A single lysine on one helix of this target meets both chains of the starting antibody. The target is a bacterial regulatory protein of the tetR family, from Erwiniaceae. The binder is an antibody Fv: HC is its heavy chain and LC its light chain, each numbered straight along the sequence shown.

Target: MKIPDQPAATEKPKGRPRSFDRDKALLKALDLFWRKGFEPASVAELCAAMEINPPSLYSAFGNKAKLFLEAVNYYETKYWKATWLRLDETQDIGEAIEGFFSEAADILLSPSAPCGCMVVLAAINVSAESTDVVRAVSVLRQEGKDLFEKRLVRAVQEKQLPADTNTVALATVLNTLLEGMSIEAKDGATLQSLKLIGQHATRLLHPLTIRN

Starting design: VH: QVQLTESGPGLVAPSQSLSITCTVSGFFWIFSEDHWVRQPPGKGLEWLVVIDDDDTKYYNSALKSRLSISKDNSKSQVFLKMNSLQTDDTAMYYCARSVTYMYWGQGTTLTVSS VL: DIELTQSPATLSVTPGDSVSLSCRASQSVSFELHWYQQKSHESPRLLIKYTTVLQSGIPSRFSGSGSGTDFTLSINSVETEDFGMYFCQQGYSKPLTFGGGTKLEIK

In silico complex, binder last:
């Protein structure tokens, strides 16, 4: 991802963007959004947390919605990209799913970050007027389901799952589990209890034949 | 859902450069790829270039010397530049976004004529 | 580059006929073969993803099959709204490539 490049200025209290200061400011915004949510975080609170003034926020990031979406992208890249790659790279579907949810437990309880998934928690109560955020979050959630679905279709094609597997439904179930783990993490779940979810998630892969 | 809108000049003289902007509705996801594809009148689709979420770029090898792609995440925009236009570059130009399969914009027509 | 060859180039049918459209890849694209419908003056519309998975909102008369290098789009009992162009696309290896298309037209 390429962030718009602005000419470097001398370091001043005016809050002009520099690679280092902008990155620090983004991380402060990410933390506030994660703890408070998108809607409750005011521009004034964001500026205070980021240690910049409102003109600097608008100049460097555009607006609150664009700042949030940039924070979401940073969060997904830093915390989740490698885990999604390993889901795709792991040959055995059982190991791929168990490994994914085991890593998810580690991410959701990371000691260097607030508990739970920033996207799940920060964007639950976005107002309808925040149309850019509503649309972007909806697409992100659907893309997570699509990544599970792609992996499951591959497993069917490789005959690791039955040919009649409902890959859309199963992907939705796995995504529901992932989103629910964020709430469990925020509510104080232990690492061991979250990893048990991953172990049980692999049982959903085996033949679940529903008879009429 | 995902919406893409192309904006371009419509008519350009031969030997000039094309610049087209794609506005993507509100986000870039990890693994997202933004593509440019064209379709000459009455012909099939020709893939031109892609930029992924890491800014890695892949080009149609026959056209690589004339193409560039860039993006501006703060504006949710993807840019195509194509140099040294000829009349056979006349086509519908689409942007498309994929994580796995493609979501398509409505396209913008480019006519290369004096 | 992976070349996709679609056949036939044109398929003329009467509504109610069942048809199959072929897409052949020059090398394996695994299961990452997608099918699109394009009507005049419109952008392509996804019908089937990952060889077999019907996109939401697409009628069940459409189905896909195949693997590796040989893929088929089937339409059971063609309806008048189905006439138009059909393209296959591989998502396996960059650069992404498209077939030349099959025109489905009324006899």
């Amino acid at each position: 991802m390429k962030i718009p490049d602005q000419p470097a200025a001398t370091e001043k209290p005016k809050g002009r963007p520099r690679s280092f200061d902008r990155d620090k400011a983004l991380l402060k915004a990410l933390d506030l959004f994660w703890r408070k949510g998108f809607e409750p975080a005011s521009v004034a609170e964001l500026c205070a947390a980021m240690e910049i003034n409102p003109p600097s926020l608008y100049s460097a990031f555009g607006n609150k919605a664009k700042l949030f979406l940039e924070a979401v992208n940073y969060y997904e890249t830093k915390y989740w990209k490698a885990t999604w790659l390993r889901l795709d790279e792991t040959q055995d579907i059982g190991e791929a799913i168990e490994g994914f949810f085991s890593e998810a437990a580690d991410i959701l309880l990371s000691p260097s970050a607030p508990c739970g998934c920033m996207v799940v928690l920060a964007a639950i109560n976005v107002s309808a007027e925040s149309t850019d955020v509503v649309r972007a979050v909806s697409v992100l959630r659907q893309e997570g389901k699509d990544l599970f679905e792609k992996r499951l279709v591959r497993a069917v094609q490789e005959k690791q799952l039955p040919a009649d597997t409902n890959t859309v439904a199963l992907a939705t179930v796995l995504n529901t589990l992932l989103e629910g783990m964020s709430i469990e993490a925020k509510d104080g779940a232990t690492l061991q209890s979250l990893k048990l979810i991953g172990q049980h998630a692999t049982r959903l892969l085996h033949p679940l034949t529903i008879r009429n | 859902q995902v919406q893409l809108t192309e904006s371009g000049p419509g008519l350009v003289a031969p030997s000039q450069s094309l610049s087209i902007t794609c506005t993507v509705s509100g986000f870039f996801w990890i693994f997202s790829e933004d593509h440019w594809v064209r379709q000459p009148p009455g012909k099939g689709l020709e893939w031109l270039v892609v930029i992924d979420d890491d800014d890695t770029k892949y080009y149609n090898s026959a056209l690589k010397s004339r193409l560039s792609i860039s993006k501006d995440n703060s504006k949710s925009q993807v840019f195509l530049k194509m140099n040294s236009l000829q009349t056979d570059d006349t086509a519908m130009y689409y942007c498309a976004r994929s994580v796995t399969y493609m979501y398509w914009g409505q396209g913008t027509t480019l006519t290369v004529s004096s | 580059d992976i070349e996709l060859t679609q056949s036939p180039a044109t398929l003329s049918v009467t509504p109610g006929d069942s048809v199959s459209l072929s897409c052949r890849a020059s090398q394996s694209v695994s299961f990452e073969l997608h099918w699109y419908q394009q009507k005049s003056h419109e952008s392509p519309r996804l019908l089937i993803k990952y060889t077999t998975v019907l996109q939401s909102g697409i009628p069940s008369r459409f189905s896909g099959s195949g693997s590796g290098t040989d893929f088929t789009l089937s339409i059971n009992s063609v309806e008048t709204e189905d006439f138009g162009m059909y393209f296959c696309q591989q998502g396996y290896s960059k650069p992404l490539t498209f077939g030349g298309g099959t025109k489905l037209e009324i006899k």

That lysine is the target's Lys150. LC Glu32 forms a salt bridge with it, while LC Phe31, LC Tyr50 and HC Thr100 pack against it. Further along the target's helices, HC Phe31 lies against Lys81, Trp84, Leu85 and Leu147. The binding effects reported here are plausible, but they and the structures behind them are computed predictions, not measurements.

Each step changes the incumbent, the best design so far.

## Step 1: HC 33 and HC 54

What happens when HC Glu33 to Leu, in CDR-H1, joins HC Asp54 to Glu, in CDR-H2?

Result: The pair ranks better and becomes the incumbent. Residue 33 has no steady target contact before or after. Asp54 only grazes the target's Lys81, whereas Glu54 forms a salt bridge with it, probably because the longer acid reaches further. HC Ser74 also gains packing on the target's Phe61. The two swaps are not tested apart.

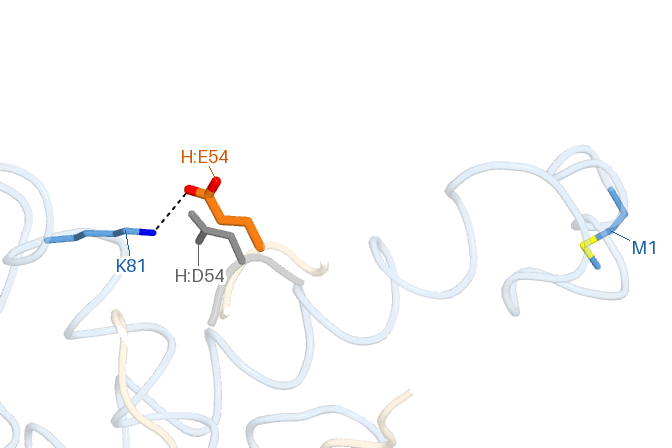
HC Asp54 to Glu near the target's Met1 and Lys81, with the old side chain gray, the new one orange and the target's residues blue. In every panel, a dashed line is a polar contact in that particular model; a bond that most other predictions lack is treated as absent in the text.

## Step 2: HC 31 and LC 50

Can CDR-H1 take a larger ring, HC Phe31 to Trp, while CDR-L2 takes a smaller side chain, LC Tyr50 to Thr?

Result: By the score, this design is far inferior, and the incumbent stays. Phe31 packs on Lys81, Trp84, Leu85 and Leu147 of the target; Tyr50 hydrogen-bonds to Asp146 and packs on Asp146, Lys150 and Val153. The model cannot place either replacement reliably, so contacts cannot explain the drop.

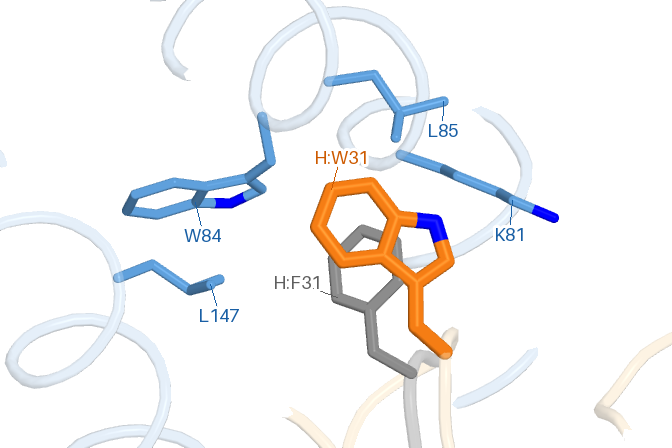
HC Phe31 to Trp beside the target's Lys81, Trp84, Leu85 and Leu147.

## Step 3: HC 31 alone

What if the same CDR-H1 position turns from aromatic to positively charged, with HC Phe31 to Arg as the only swap?

Result: Binding is predicted to weaken greatly; the incumbent stays. Arg31 forms a salt bridge with the target's Glu143 but gives up Phe31's packing on Lys81, Trp84, Leu85 and Leu147. The whole pose shifts as well. One new charge pair may not repay the loss of so much packing.

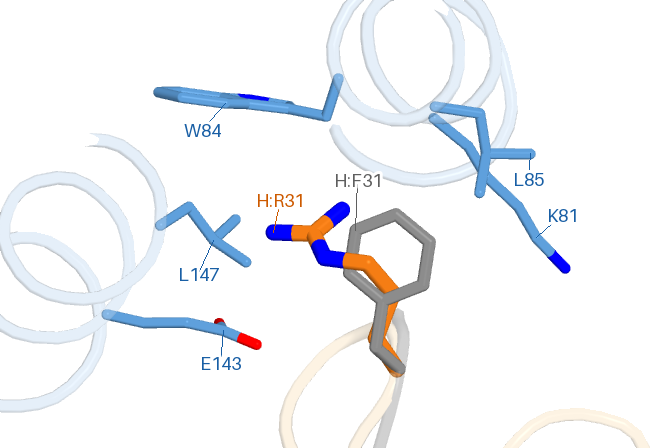
HC Phe31 to Arg beside the target's Lys81, Trp84, Leu85, Glu143 and Leu147.

## Step 4: HC 26

Does bulk help at the start of CDR-H1, where the swap is HC Gly26 to Trp?

Result: The score is essentially unchanged, so the incumbent remains. Gly26 lightly touches the target's Leu69 and Ala136, and Trp26 packs fully on both. Meanwhile HC Thr100 loses its packing on Lys150. The gain and the loss may roughly cancel.

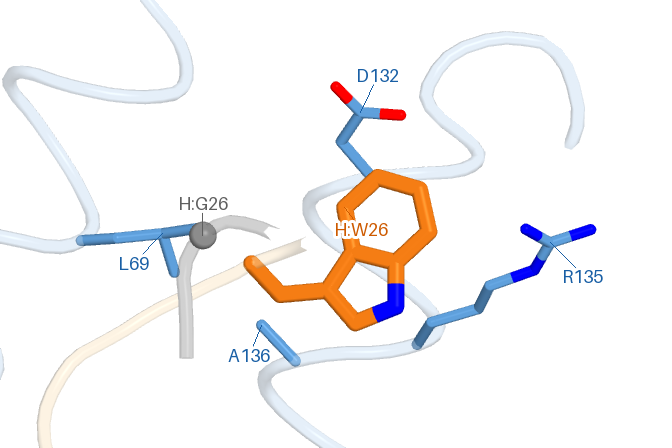
HC Gly26 to Trp near the target's Leu69, Asp132, Arg135 and Ala136.

## Step 5: HC 28, HC 103, LC 31 and LC 53

How does the interface respond to four swaps at once: HC Phe28 to Ser (CDR-H1), HC Tyr103 to Phe (CDR-H3), LC Phe31 to Tyr (CDR-L1) and LC Val53 to Ile (CDR-L2)?

Result: The modelled interface deteriorates, and the incumbent stays. LC Tyr31 keeps Phe31's packing on Lys150, Val153, Arg154 and Gln157 and adds a hydrogen bond to the backbone of Lys150. LC Ile53 packs more firmly on Glu149 and Val168. On the heavy chain, Ser28 and Phe103 lose slight touches on Asn73 and Glu143, and Tyr101 stops packing on Asp146. The pose shifts too, and no single swap can be blamed.

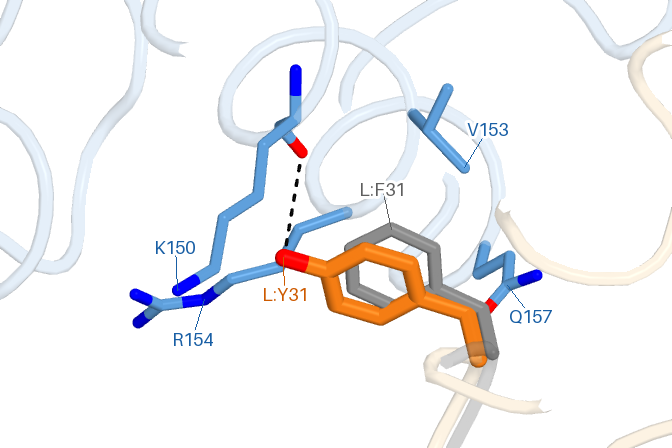
LC Phe31 to Tyr against the target's Lys150, Val153, Arg154 and Gln157.

## Step 6: HC 28 alone

Is CDR-H1 sensitive to HC Phe28 to His, made by itself?

Result: There is no real change in rank, and the incumbent holds. Phe28 and His28 both do little more than touch the target's Asn73, which fits the flat outcome. HC Trp29 picks up packing on Glu76, with no visible benefit to the score.

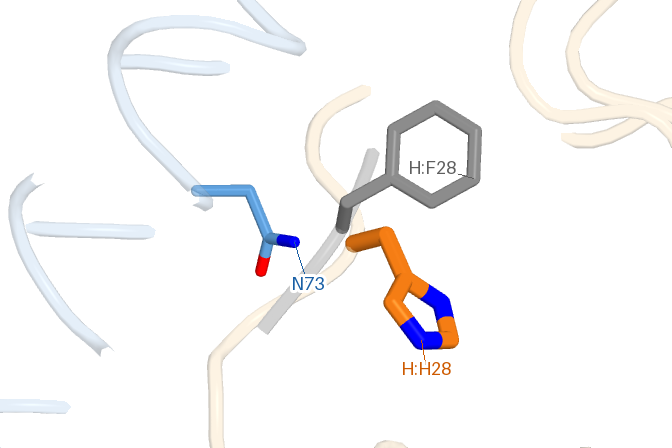
HC Phe28 to His near the target's Asn73.

## Step 7: HC 31 and LC 50 again

What if HC Phe31 to Gly removes a side chain from CDR-H1 while LC Tyr50 to Leu makes CDR-L2 purely greasy?

Result: This pair ranks worse than the incumbent, which stays. Gly31 has no steady contact where Phe31 packed on four target residues. Leu50 still packs on Lys150 and Val153 but loses the hydrogen bond to Asp146, as expected without a hydroxyl group. HC Thr100 also leaves Lys150, and LC Lys49 loses a salt bridge with Asp146. The two effects cannot be separated.

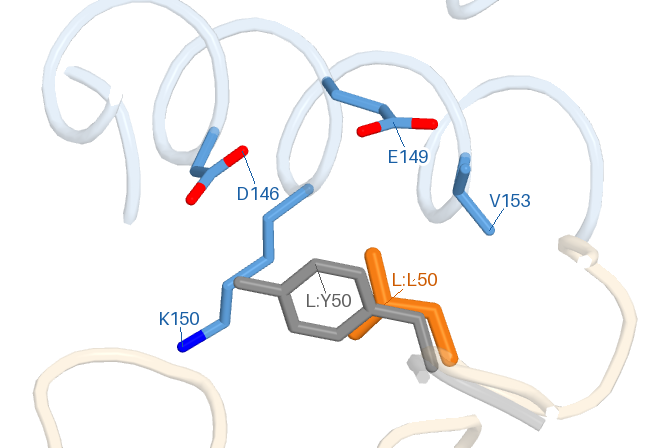
LC Tyr50 to Leu near the target's Asp146, Glu149, Lys150 and Val153.

## Step 8: HC 100 and LC 51

How much does a small CDR-H3 side chain matter, when HC Thr100 to Gly comes with LC Thr51 to Ser in CDR-L2?

Result: The design is inferior by the score, leaving the incumbent in place. Thr100 packs on the target's Lys150; Gly100, with no side chain to offer, makes no steady contact. HC Tyr101 next door also stops packing on Asp146. LC residue 51 has no steady contact in either form, so the contacts point towards HC 100 without proving it.

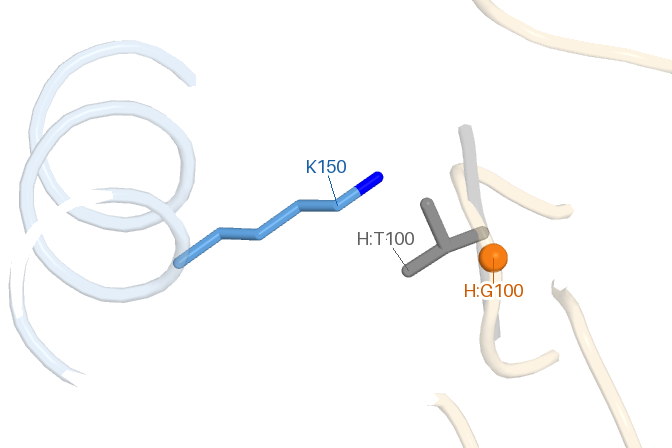
HC Thr100 to Gly near the target's Lys150.

## Step 9: HC 30 and HC 54

What follows from HC Ile30 to Pro in CDR-H1 together with HC Glu54 to Asp in CDR-H2, which restores the starting residue?

Result: Binding is predicted to weaken, so the incumbent stays. Pro30 keeps its packing on the target's Glu76 and Thr77 but leaves Lys81. Asp54 loses the salt bridge that Glu54 makes with that same lysine, plausibly because its side chain is shorter. Either swap could carry the cost.

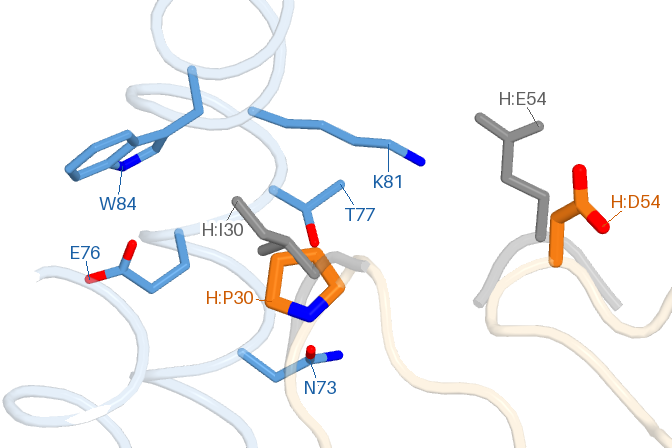
HC Ile30 to Pro and HC Glu54 to Asp near the target's Asn73, Glu76, Thr77, Lys81 and Trp84.

## Step 10: HC 101 and LC 50

Do two tyrosines matter, one in CDR-H3 and one in CDR-L2, when the swaps are HC Tyr101 to Phe and LC Tyr50 to Asp?

Result: The modelled interface deteriorates, and the incumbent is kept. Both tyrosines hydrogen-bond to the target's Asp146, and both bonds disappear, probably because each swap removes a hydroxyl group. Phe101 merely brushes Asp146, and Asp50 is left with faint touches on Lys150 and Val153. The swaps are tested only together.

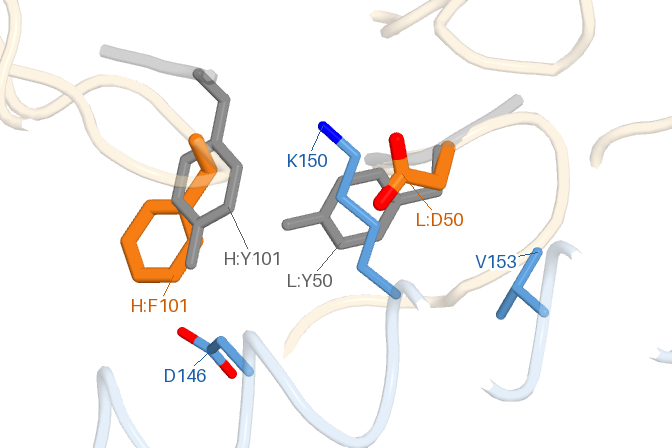
LC Tyr50 to Asp and HC Tyr101 to Phe near the target's Asp146, Lys150 and Val153.

## Step 11: HC 31, HC 99, LC 31 and LC 50

Can four loops change together, with HC Phe31 to Tyr (CDR-H1), HC Val99 to Thr (CDR-H3), LC Phe31 to Leu (CDR-L1) and LC Tyr50 to Asn (CDR-L2)?

Result: Far worse is the ranking, and the incumbent stays. HC Tyr31 keeps most of the old packing, losing only Leu85, and HC Thr99 gains a hydrogen bond to Glu143. On the light chain, Leu31 leaves Lys150, Arg154 and Gln157, while Asn50 hydrogen-bonds to Glu149 instead of Asp146. The pose shifts. Lost aromatic packing around Lys150 may contribute, but the set does not isolate it.

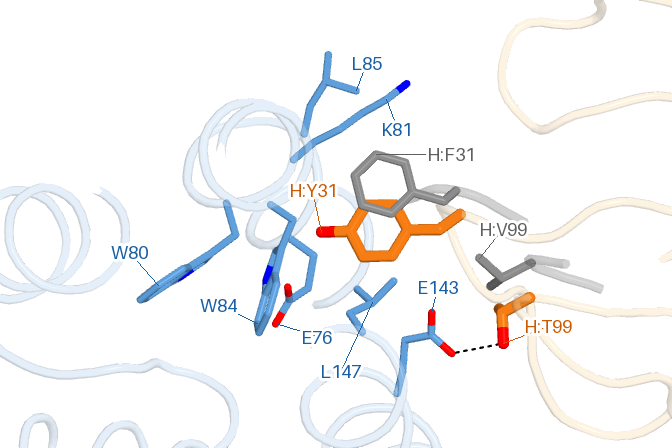
HC Phe31 to Tyr and HC Val99 to Thr near the target's Glu76, Trp80, Lys81, Trp84, Leu85, Glu143 and Leu147.

## Step 12: HC 28, HC 99, HC 100 and LC 31

What do HC Phe28 to Asp (CDR-H1), HC Val99 to Tyr and HC Thr100 to Val (both CDR-H3), and LC Phe31 to Ile (CDR-L1) do together?

Result: The combination is far inferior by the score; the incumbent remains. HC Tyr99 gains packing on Val139 and Glu143, and Asp28 still only touches Asn73. But HC Val100 packs on Asp146 rather than Lys150, HC Tyr101 loses its contacts with Asp146, and LC Ile31 no longer packs on Lys150. Losing the aromatic ring beside that lysine may be part of the cost.

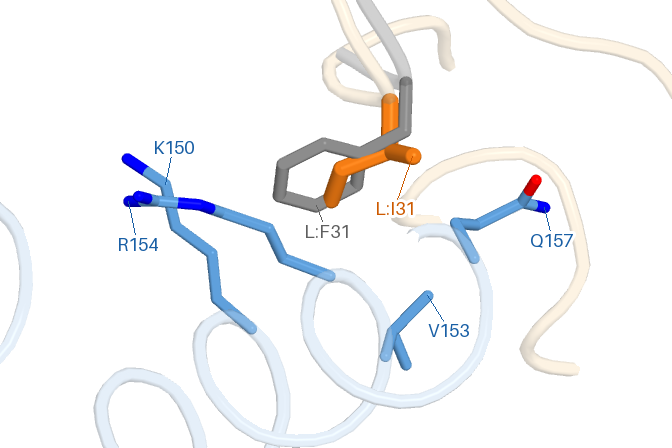
LC Phe31 to Ile near the target's Lys150, Val153, Arg154 and Gln157.

## Step 13: HC 26, HC 29, HC 31 and HC 53

How does a rebuilt heavy-chain surface fare, with HC Gly26 to Thr, HC Trp29 to Ser and HC Phe31 to Arg in CDR-H1, plus HC Asp53 to Tyr in CDR-H2?

Result: This set ranks better and is the new incumbent. Arg31 now forms salt bridges with both Glu76 and Glu143 of the target and packs on Leu147; its positive charge suits that acidic pair. Ser29 trades Trp29's packing on Leu140 and Glu143 for a hydrogen bond to Glu143. Thr26 packs on Val139. Tyr53 gives up Asp53's salt bridge with Lys81 and packs on Asn73, which also receives a hydrogen bond from the backbone of HC Phe28. Arg31 alone ranked far worse in step 3, so the gain belongs to the set.

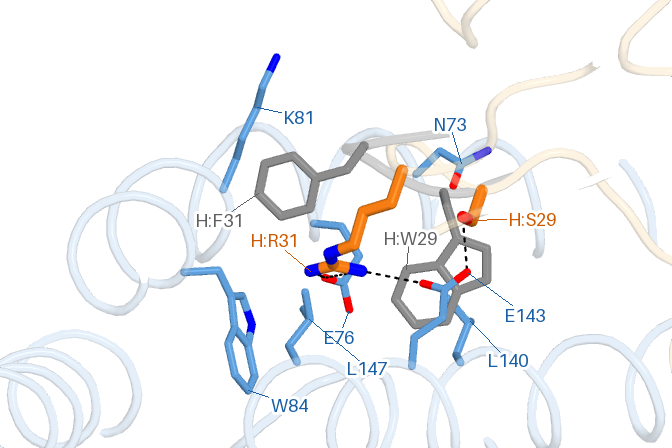
HC Phe31 to Arg and HC Trp29 to Ser near the target's Asn73, Glu76, Lys81, Trp84, Leu140, Glu143 and Leu147.

## Step 14: LC 94

What does a ring bring to CDR-L3, where the only swap is LC Lys94 to Tyr?

Result: Binding is predicted to strengthen, and this design becomes the incumbent. Lys94 has no steady target contact, whereas Tyr94 packs on Met1, Ile3 and Pro4 in the target's N-terminal loop. A ring plausibly suits those greasy residues better than a charge does. HC Leu33, idle since step 1, now packs on Met1 and Ile3.

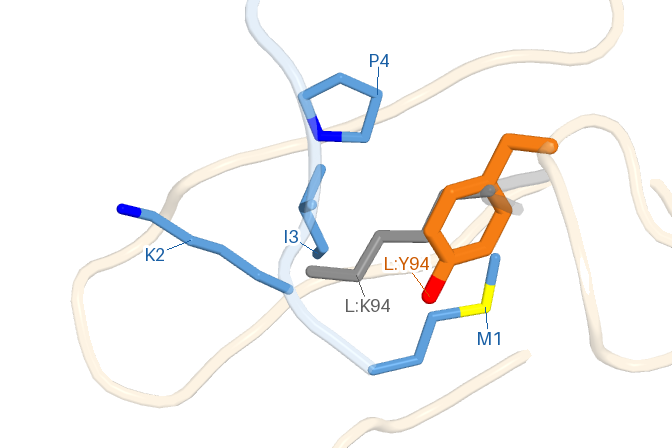
LC Lys94 to Tyr near the target's Met1, Lys2, Ile3 and Pro4.

## Step 15: HC 58

Does CDR-H2 need its own ring by that loop, or will HC Tyr58 to Gln do?

Result: The two designs score about equally, so the incumbent stays. Tyr58 packs on Pro4 and Gln6 of the target; Gln58 only skims Ile3, Pro4 and Gln6, and the backbone of HC Tyr59 loses its hydrogen bond to Gln6. The contacts do not explain why this costs nothing.

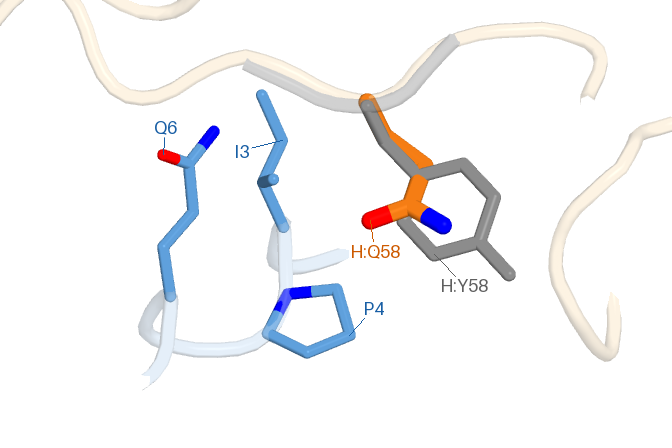
HC Tyr58 to Gln near the target's Ile3, Pro4 and Gln6.

## The overall best

The best design is the one from step 14, predicted to be far better than the start.

Final design: VH: QVQLTESGPGLVAPSQSLSITCTVSTFFSIRSLDHWVRQPPGKGLEWLVVIDYEDTKYYNSALKSRLSISKDNSKSQVFLKMNSLQTDDTAMYYCARSVTYMYWGQGTTLTVSS VL: DIELTQSPATLSVTPGDSVSLSCRASQSVSFELHWYQQKSHESPRLLIKYTTVLQSGIPSRFSGSGSGTDFTLSINSVETEDFGMYFCQQGYSYPLTFGGGTKLEIK

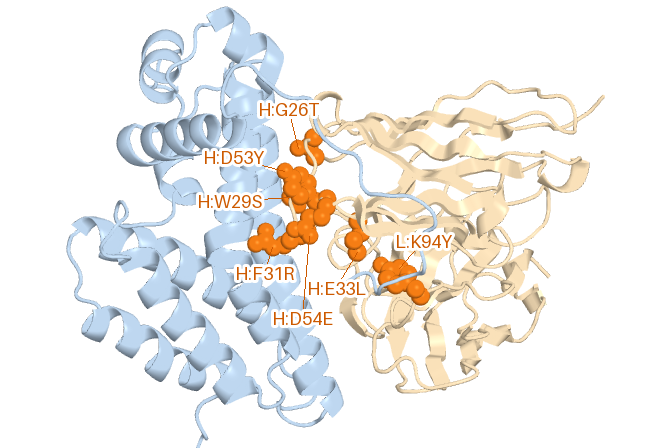
The whole final complex, with the target pale blue, the binder pale orange and the side chains that differ from the start shown as orange spheres.

## What this target wants from a binder

Around the target's Lys150, the predictions favor an aromatic ring at LC 31 with the acid LC Glu32 beside it. Leu and Ile at LC 31 lose the contact with Lys150 and appear only in far worse sets; Tyr keeps it, yet its set also ranks worse.

Lys81 favors an acid long enough to reach it: Glu rather than Asp at HC 54, though both tests include a second swap.

Glu76 and Glu143 favor a positive charge at HC 31, but only alongside Thr26, Ser29 and Tyr53. In the earlier setting, every replacement of Phe31 ranks worse or far worse, Arg included.

The N-terminal loop, with Met1, Ile3 and Pro4, favors greasy or aromatic side chains. LC Tyr94 is the clearest case, since it is tested alone, and HC Leu33 joins it there. HC 58 tolerates Gln.

Near Asp146, changes to HC Tyr101 and LC Tyr50 rank worse, always in company. The final model no longer shows their hydrogen bonds to Asp146, so that lesson is weaker.

What to avoid, on these predictions, is trading broad packing for one isolated charge pair, or stripping the side chain from HC 100, where Gly ranks worse in a paired test.